# Side-chain preferences of a minibinder against molybdenum cofactor cytidylyltransferase

The target was molybdenum cofactor cytidylyltransferase from Bacillota: MITGIIMASGFSKRMGKDKLLMEIDGVKMLERVIRSCTQSILDRVILVYRKEEVRRIGEKYDIQTIYNPNAHLGQSESMKLGIRASLDSQAYMFLVGDQPFINSKLINRLIEEYKKGEYSIIIPCYNGRNGTPTIFSSRHRDELLKVEGDKGGRDIIKANIASVKKVYIEDERIGFDLDVLEDFTKQLF

The starting design was a 67-residue minibinder: QDDEDDDDDDEDESEYDQEFLLKFLAKNGGMKEFMEKVKKIMESDSDDRYEKIFKLLIKALFKAENQ

A model of the two together, with the target as the first chain:
Amino acid sequence: MITGIIMASGFSKRMGKDKLLMEIDGVKMLERVIRSCTQSILDRVILVYRKEEVRRIGEKYDIQTIYNPNAHLGQSESMKLGIRASLDSQAYMFLVGDQPFINSKLINRLIEEYKKGEYSIIIPCYNGRNGTPTIFSSRHRDELLKVEGDKGGRDIIKANIASVKKVYIEDERIGFDLDVLEDFTKQLF
Amino acid sequence: QDDEDDDDDDEDESEYDQEFLLKFLAKNGGMKEFMEKVKKIMESDSDDRYEKIFKLLIKALFKAENQ
């Protein structure tokens, strides 16, 4: 059983409006990530939220939603909440809500690599850089539950390099998040 | 090549991401059209120019050929 945990409780530091709720062609940015997960071979999808409107998007897709009261303490709080709600899982996929180019084919590819059983951590690589979504075997659960702040699983990856498989992704635009696009847009002004 | 990738302190990563985004747009044939549309939006007196350009960029990336 592999559970996808969508971390969508972060603060909107750079844009005055919540960019997860922004629509293009009638579809919200976060909604694109949720759809990709629900159309994938993930066994379960959990949405970790702070804002009520984010929760309502999750309900629309009939996925489990978990309120994060401690979002100010960093991304690790979302990870831990998702893990605690899915202790029966053999692996966790961590996704961010602001990566709108993700698709179910990419998600399935990462899961199929994990299922080969050769590695306990699967990471996509976009244009030479490690990205998200990331898969961690439940053997890393205790370490994941100890992570604090905004580091996410990065320290665990560094400590377990021999157990990490990098999957090189040809569609490199998938790696762009909304913060990168916002920074680019600001430079035009 | 060693793997000194240190993603926590991200000023250099932001510049890397910006340069890659520019190269991606130029490579996939959308930069000239994108900049022409940006110029049109910037010439407007609209209060929502930032949001329009941000959405335009996302749309351009959805349209870009990627294989």

The site combined a nonpolar surface, including target F101, F176, L181, F184 and F189, with charged residues such as target R129, E172 and R173. The binder met it mainly through helices 1 and 3. All structures and effects on binding described here were computed, and none was measured. Each mutant was built from and compared with the current lead, initially the starting design.

## The charged rim and the face of helix 3

D17R+M42V was expected to be a weaker binder than the starting design. Binder D17 had formed a salt bridge with target R129, whereas the arginine paired with target D177. In helix 2, valine kept the methionine's contact with target F189. A positive charge near target R129 may have been unfavourable, but the shorter side chain at binder position 42 could also have contributed.

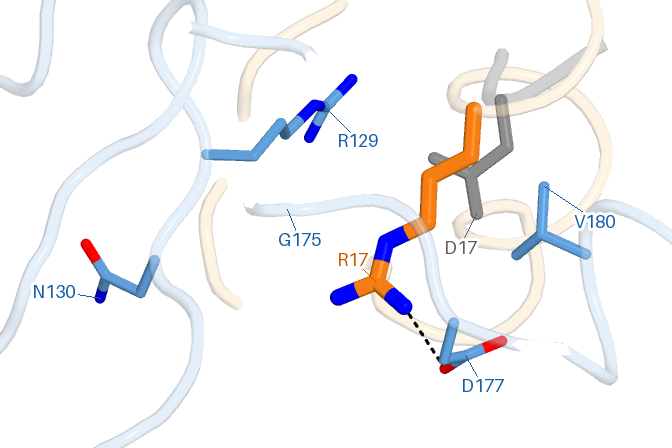
D17R near target R129, D177 and V180, with the old side chain in gray, the new one in orange and target residues in blue. In every panel, a dashed line is a polar contact in that particular model; the description keeps to bonds found in a majority of the models.

D7E+I58F left predicted binding about the same. Binder position 7, in a loop, made no lasting contact before or after. The new phenylalanine retained the isoleucine's contacts with target I24, M29 and F101 and also reached R32, P100 and L181. Binder F62 meanwhile lost target R32 and P100, suggesting that the larger ring mostly took over its neighbour's role.

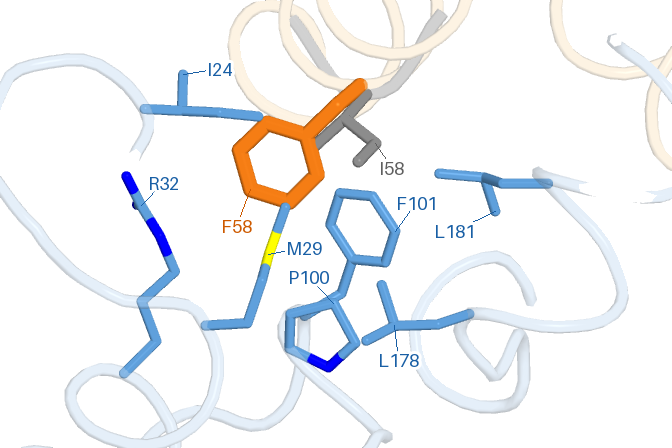
I58F among target I24, M29, R32, P100, F101 and L181.

A much weaker binder was expected from Y50K+I53Q. Binder Y50 had lain against target T185, K186 and F189 while hydrogen bonding to the backbone of E182; lysine only grazed target M15. Binder Q53 kept target F189 but lost T185, and the binder shifted. Flexible polar side chains apparently could not replace the aromatic and branched pair covering the target's C-terminal end.

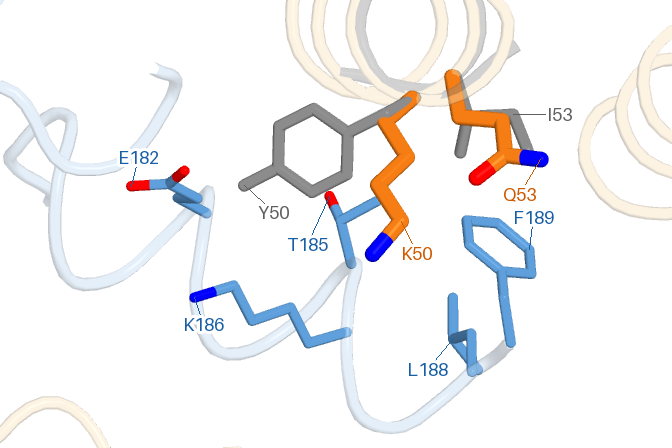
Y50K+I53Q beside target E182, T185, K186 and F189.

## The surface around target F176 and L181 and its margins

L21A+L25K was expected to bind far more weakly than the current lead. In helix 1, binder L21 had rested on target F176, L181 and F184, and binder L25 had brushed target F184. Neither replacement held a steady contact, and the binder moved, breaking the salt bridge from its E13 to target R129. Lost nonpolar bulk was a likely cause, although the added charge may also have mattered.

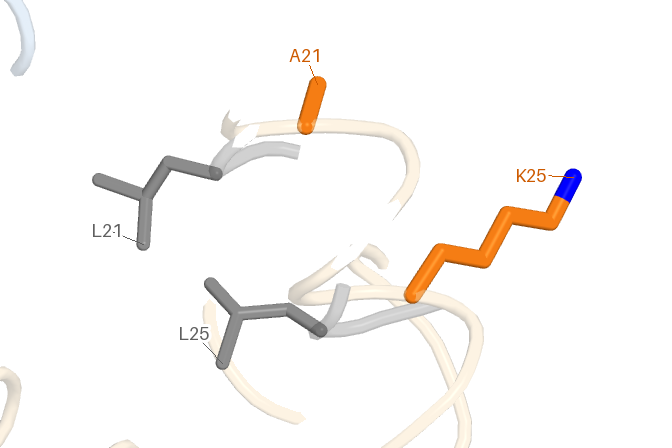
L21A+L25K, with the old binder laid onto the new pose and no target residues drawn.

For F34Y+L61Q, the prediction was a much weaker binder. Binder L61, in helix 3, had fitted against target F101, F176 and L181, with a hydrogen bond from its backbone to target R173. Glutamine touched only target F101 and R173. In helix 2, tyrosine lost the phenylalanine's contacts with target F184 and L188, and the pose changed. Both mutations brought polar groups to nonpolar surfaces, which plausibly explained the loss.

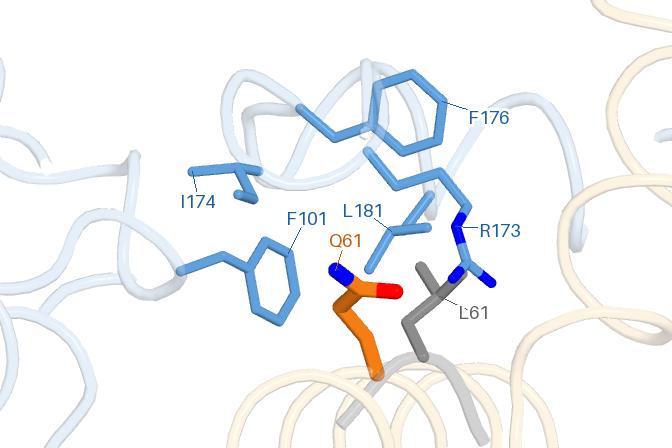
L61Q beside target F101, R173, F176 and L181.

S14R+K63Y was expected to bind about as well as the current lead. Binder position 14, in helix 1, remained at the edge of target D183. In helix 3, tyrosine hydrogen bonded to target D25, where lysine had had no regular partner. Such a peripheral bond may have offered little over hydrogen bonding to water.

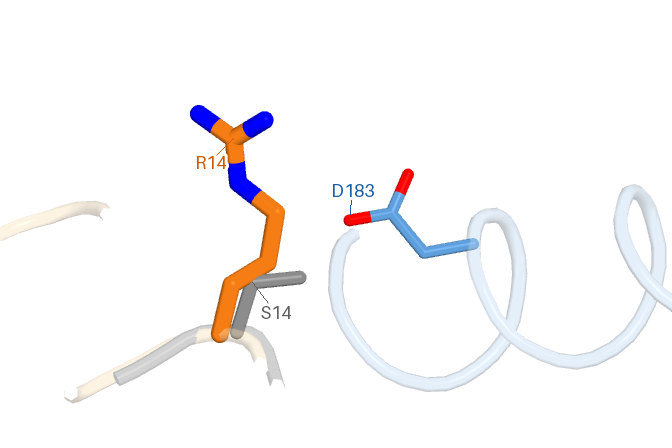
S14R next to target D183.

The mutant F20D+L61Q was expected to be a weaker binder. In helix 1, binder F20 had contacted target N127, E172 and F176, whereas aspartate lay against target F184 in an altered pose. Binder Q61 again lacked the contacts with target F176 and L181. This recurrence suggested that an amide suited the position poorly, though L61Q was never examined alone.

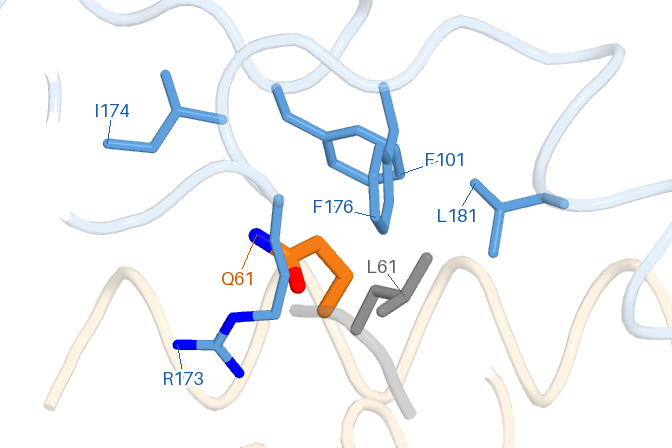
L61Q with target F101, R173, I174, F176 and L181.

Little change in affinity was predicted for L61I+F62A. Isoleucine preserved the leucine's nonpolar contacts and backbone hydrogen bond. Alanine gave up the ring's contacts with target R32, P100 and F101, but its backbone bonded to target R173. The ring of binder F62 thus appeared dispensable in this setting, where its neighbour stayed aliphatic.

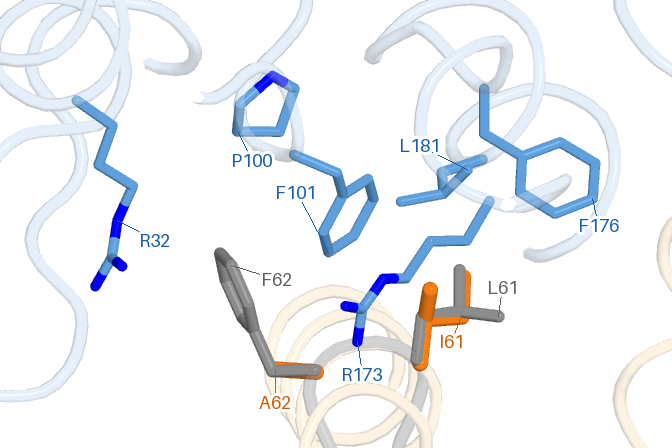
L61I+F62A among target R32, P100, F101, R173, F176 and L181.

F20S+F62V was expected to be a comparable binder to the current lead. Serine stayed against target F176 and hydrogen bonded to N127, while valine only skimmed target R32 and F101. The small neutral hydroxyl may have offset some of the lost aromatic packing.

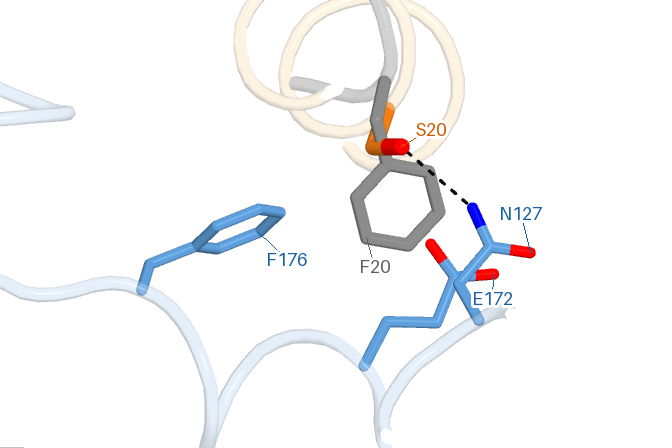
F20S near target N127, E172 and F176.

With L25N+L61P, a far weaker binder was expected. The mutant could not be placed reliably on the target, so no new contacts could explain the result. Proline lacks the backbone amide hydrogen that a helix uses, and it may have distorted helix 3 where leucine had met target F101, F176 and L181. An effect of the polar asparagine in helix 1 could not be excluded.

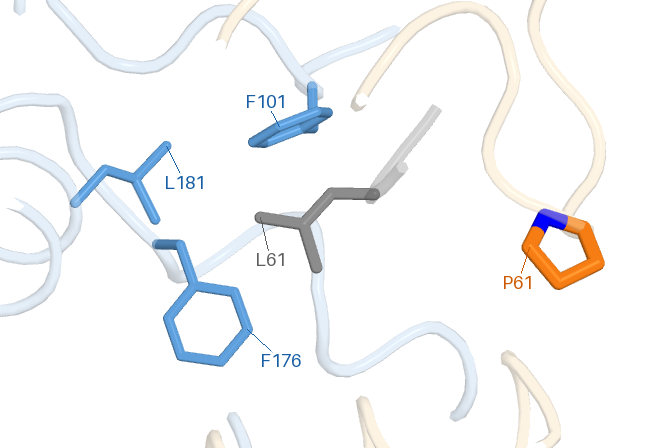
L61P laid onto the earlier design's pose, beside target F101, F176 and L181.

## The patch between target M22 and T185

F54L+K59H was expected to be a much weaker binder than the current lead, still the starting design. Binder F54, in helix 3, had spanned target M15, M22, L178, L181, E182 and T185; leucine no longer reached M15 or T185. Histidine made only glancing contact with target I24, on which the lysine had rested. Binder I58 and L61 also lost contacts, suggesting looser packing along the helix.

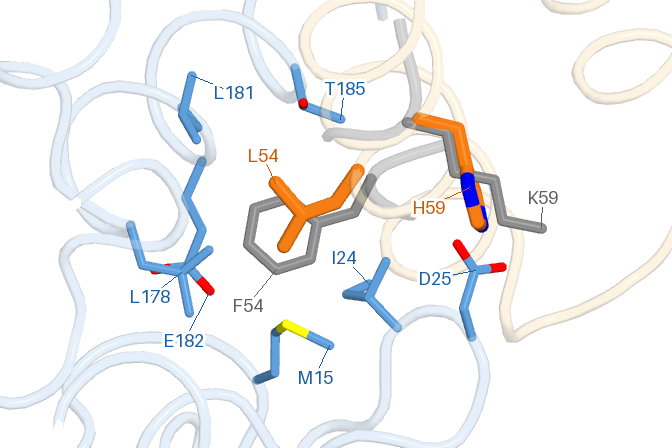
F54L+K59H with target M15, I24, D25, L178, L181, E182 and T185.

Predicted binding was essentially unchanged by L22Y+F54L. In helix 1, tyrosine kept the leucine's contact with target F184, while binder L54 reached only target M22, L181 and E182. Leucine could therefore be tolerated at this position. Either K59H had contributed to the previous loss or L22Y compensated here, and the contacts did not settle which.

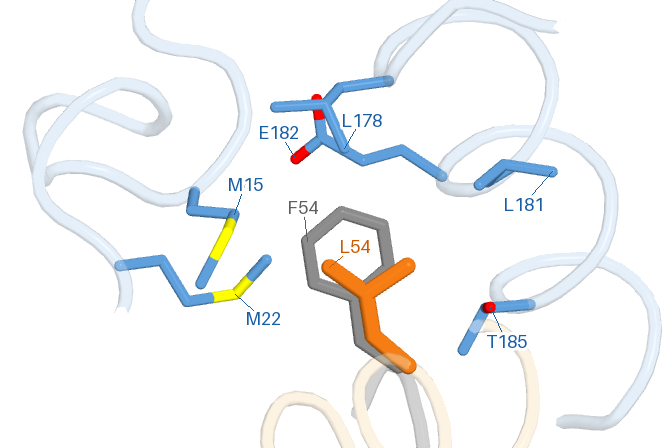
F54L among target M15, M22, L178, L181, E182 and T185.

## The face of helix 1 and the binder's ends

Q18N+L21V was expected to be a stronger binder, and it became the current lead. Binder Q18 had hydrogen bonded to the backbone of target V180 and F184; the shorter asparagine bonded to target Q187 and remained against F184. Valine kept target F176 and F184 but lost L181. Further along the helix, binder K23 gained a salt bridge with target E172, and binder F24 gained contacts with target E172 and F176. Together, the shorter side chains may have let helix 1 settle more favourably.

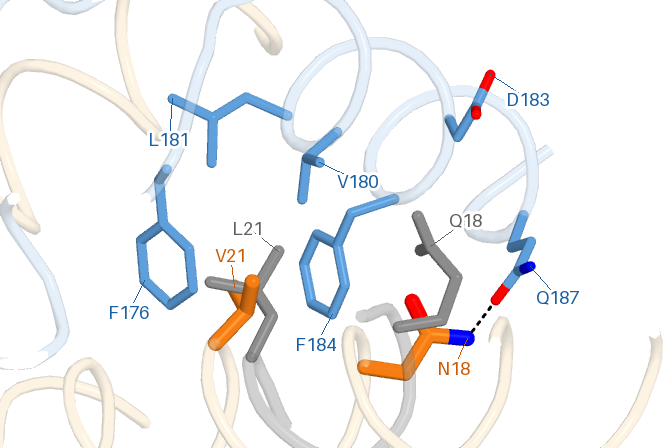
Q18N+L21V facing target F176, V180, L181, F184 and Q187.

Against this new lead, V21I+F24Y was expected to be neither stronger nor weaker. Isoleucine restored contact with target L181, while tyrosine hydrogen bonded to target E172 but lost F176. These changes may have cancelled, and neither mutation was kept.

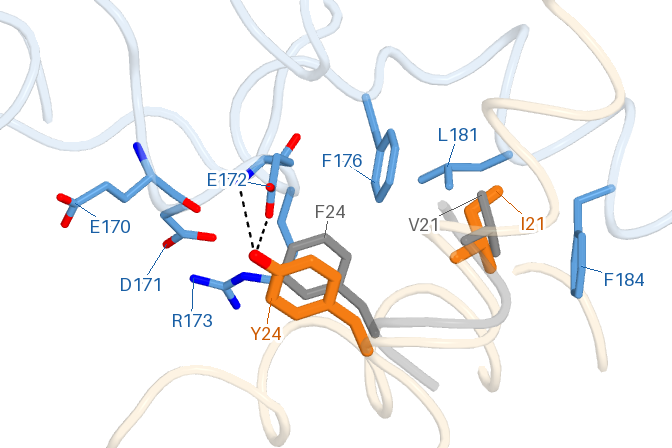
V21I+F24Y near target E172, R173, F176, L181 and F184.

A stronger binder was expected from D17M+L22E, which replaced the current lead. Methionine gave up the aspartate's salt bridge and instead lay against target R129, F176 and V180. Glutamate still touched target F184, presumably through its methylene groups. Binder N18 gained a hydrogen bond to the backbone of target F184, and binder F34 regained contact with that residue, although binder Y16 lost target N127 and R129. Broader nonpolar packing by methionine was a plausible cause, but the two mutations were not separated.

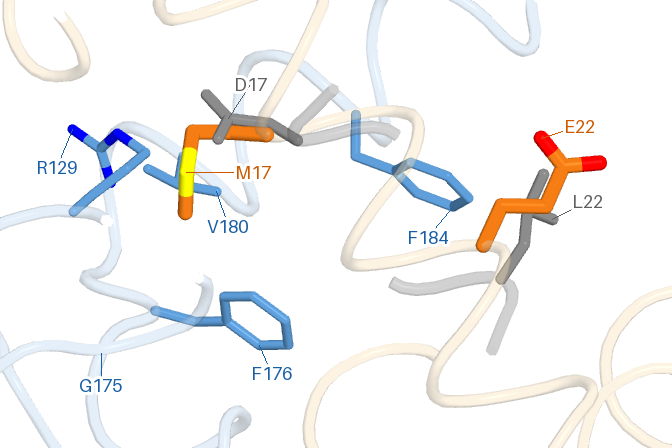
D17M+L22E beside target R129, F176, V180 and F184.

D6E+A64I made no appreciable difference to predicted binding and was not retained. In the binder's acidic loop, the aspartate had had no stable contact, and glutamate lay near the like charge of target D155. In helix 3, isoleucine merely brushed target R173, as alanine had. Both positions seemed too peripheral to matter much.

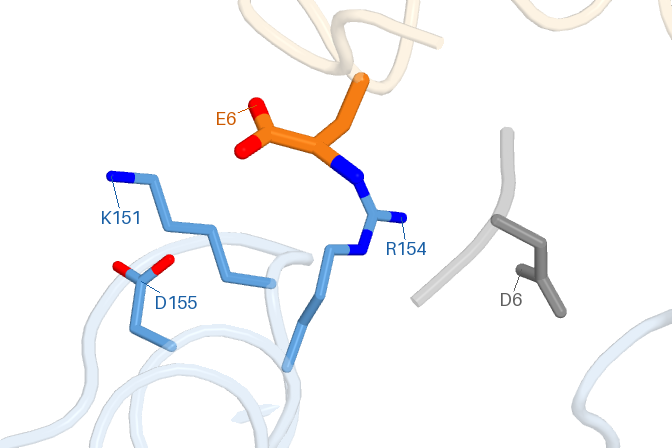
D6E near target K151, R154 and D155, with the old binder laid onto the new pose.

## The interface as a whole

The best design carried D17M+Q18N+L21V+L22E and was expected to be a stronger binder than the starting design. Its sequence was: QDDEDDDDDDEDESEYMNEFVEKFLAKNGGMKEFMEKVKKIMESDSDDRYEKIFKLLIKALFKAENQ

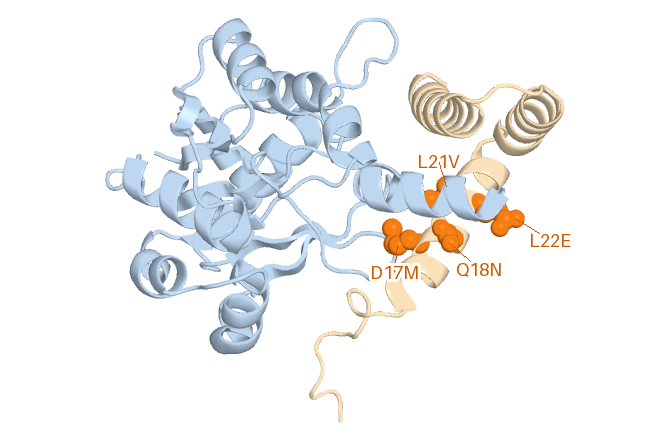
The final complex, with the target in pale blue, the binder in pale orange and the side chains that differ from the start as orange spheres.

The predictions favoured a binder that covered target F101, F176, L181 and F184 with nonpolar side chains. Binder position 61 suited leucine or isoleucine, and position 21 a branched aliphatic residue, with valine in the best design. Binder Y50 and I53 were best kept against the target's C-terminal end, and phenylalanine remained the safer choice at binder positions 34 and 54. The predicted gains came in pairs on helix 1: N18 with V21, and M17 with E22. Binder positions 20 and 62 accepted some smaller neutral residues.

The predictions disfavoured mutants that put glutamine or proline at binder position 61, polar residues at 50 and 53, alanine at 21 with lysine at 25, or arginine at 17 with valine at 42. Mutants with added tyrosine hydrogen bonds at the rim brought no expected gain.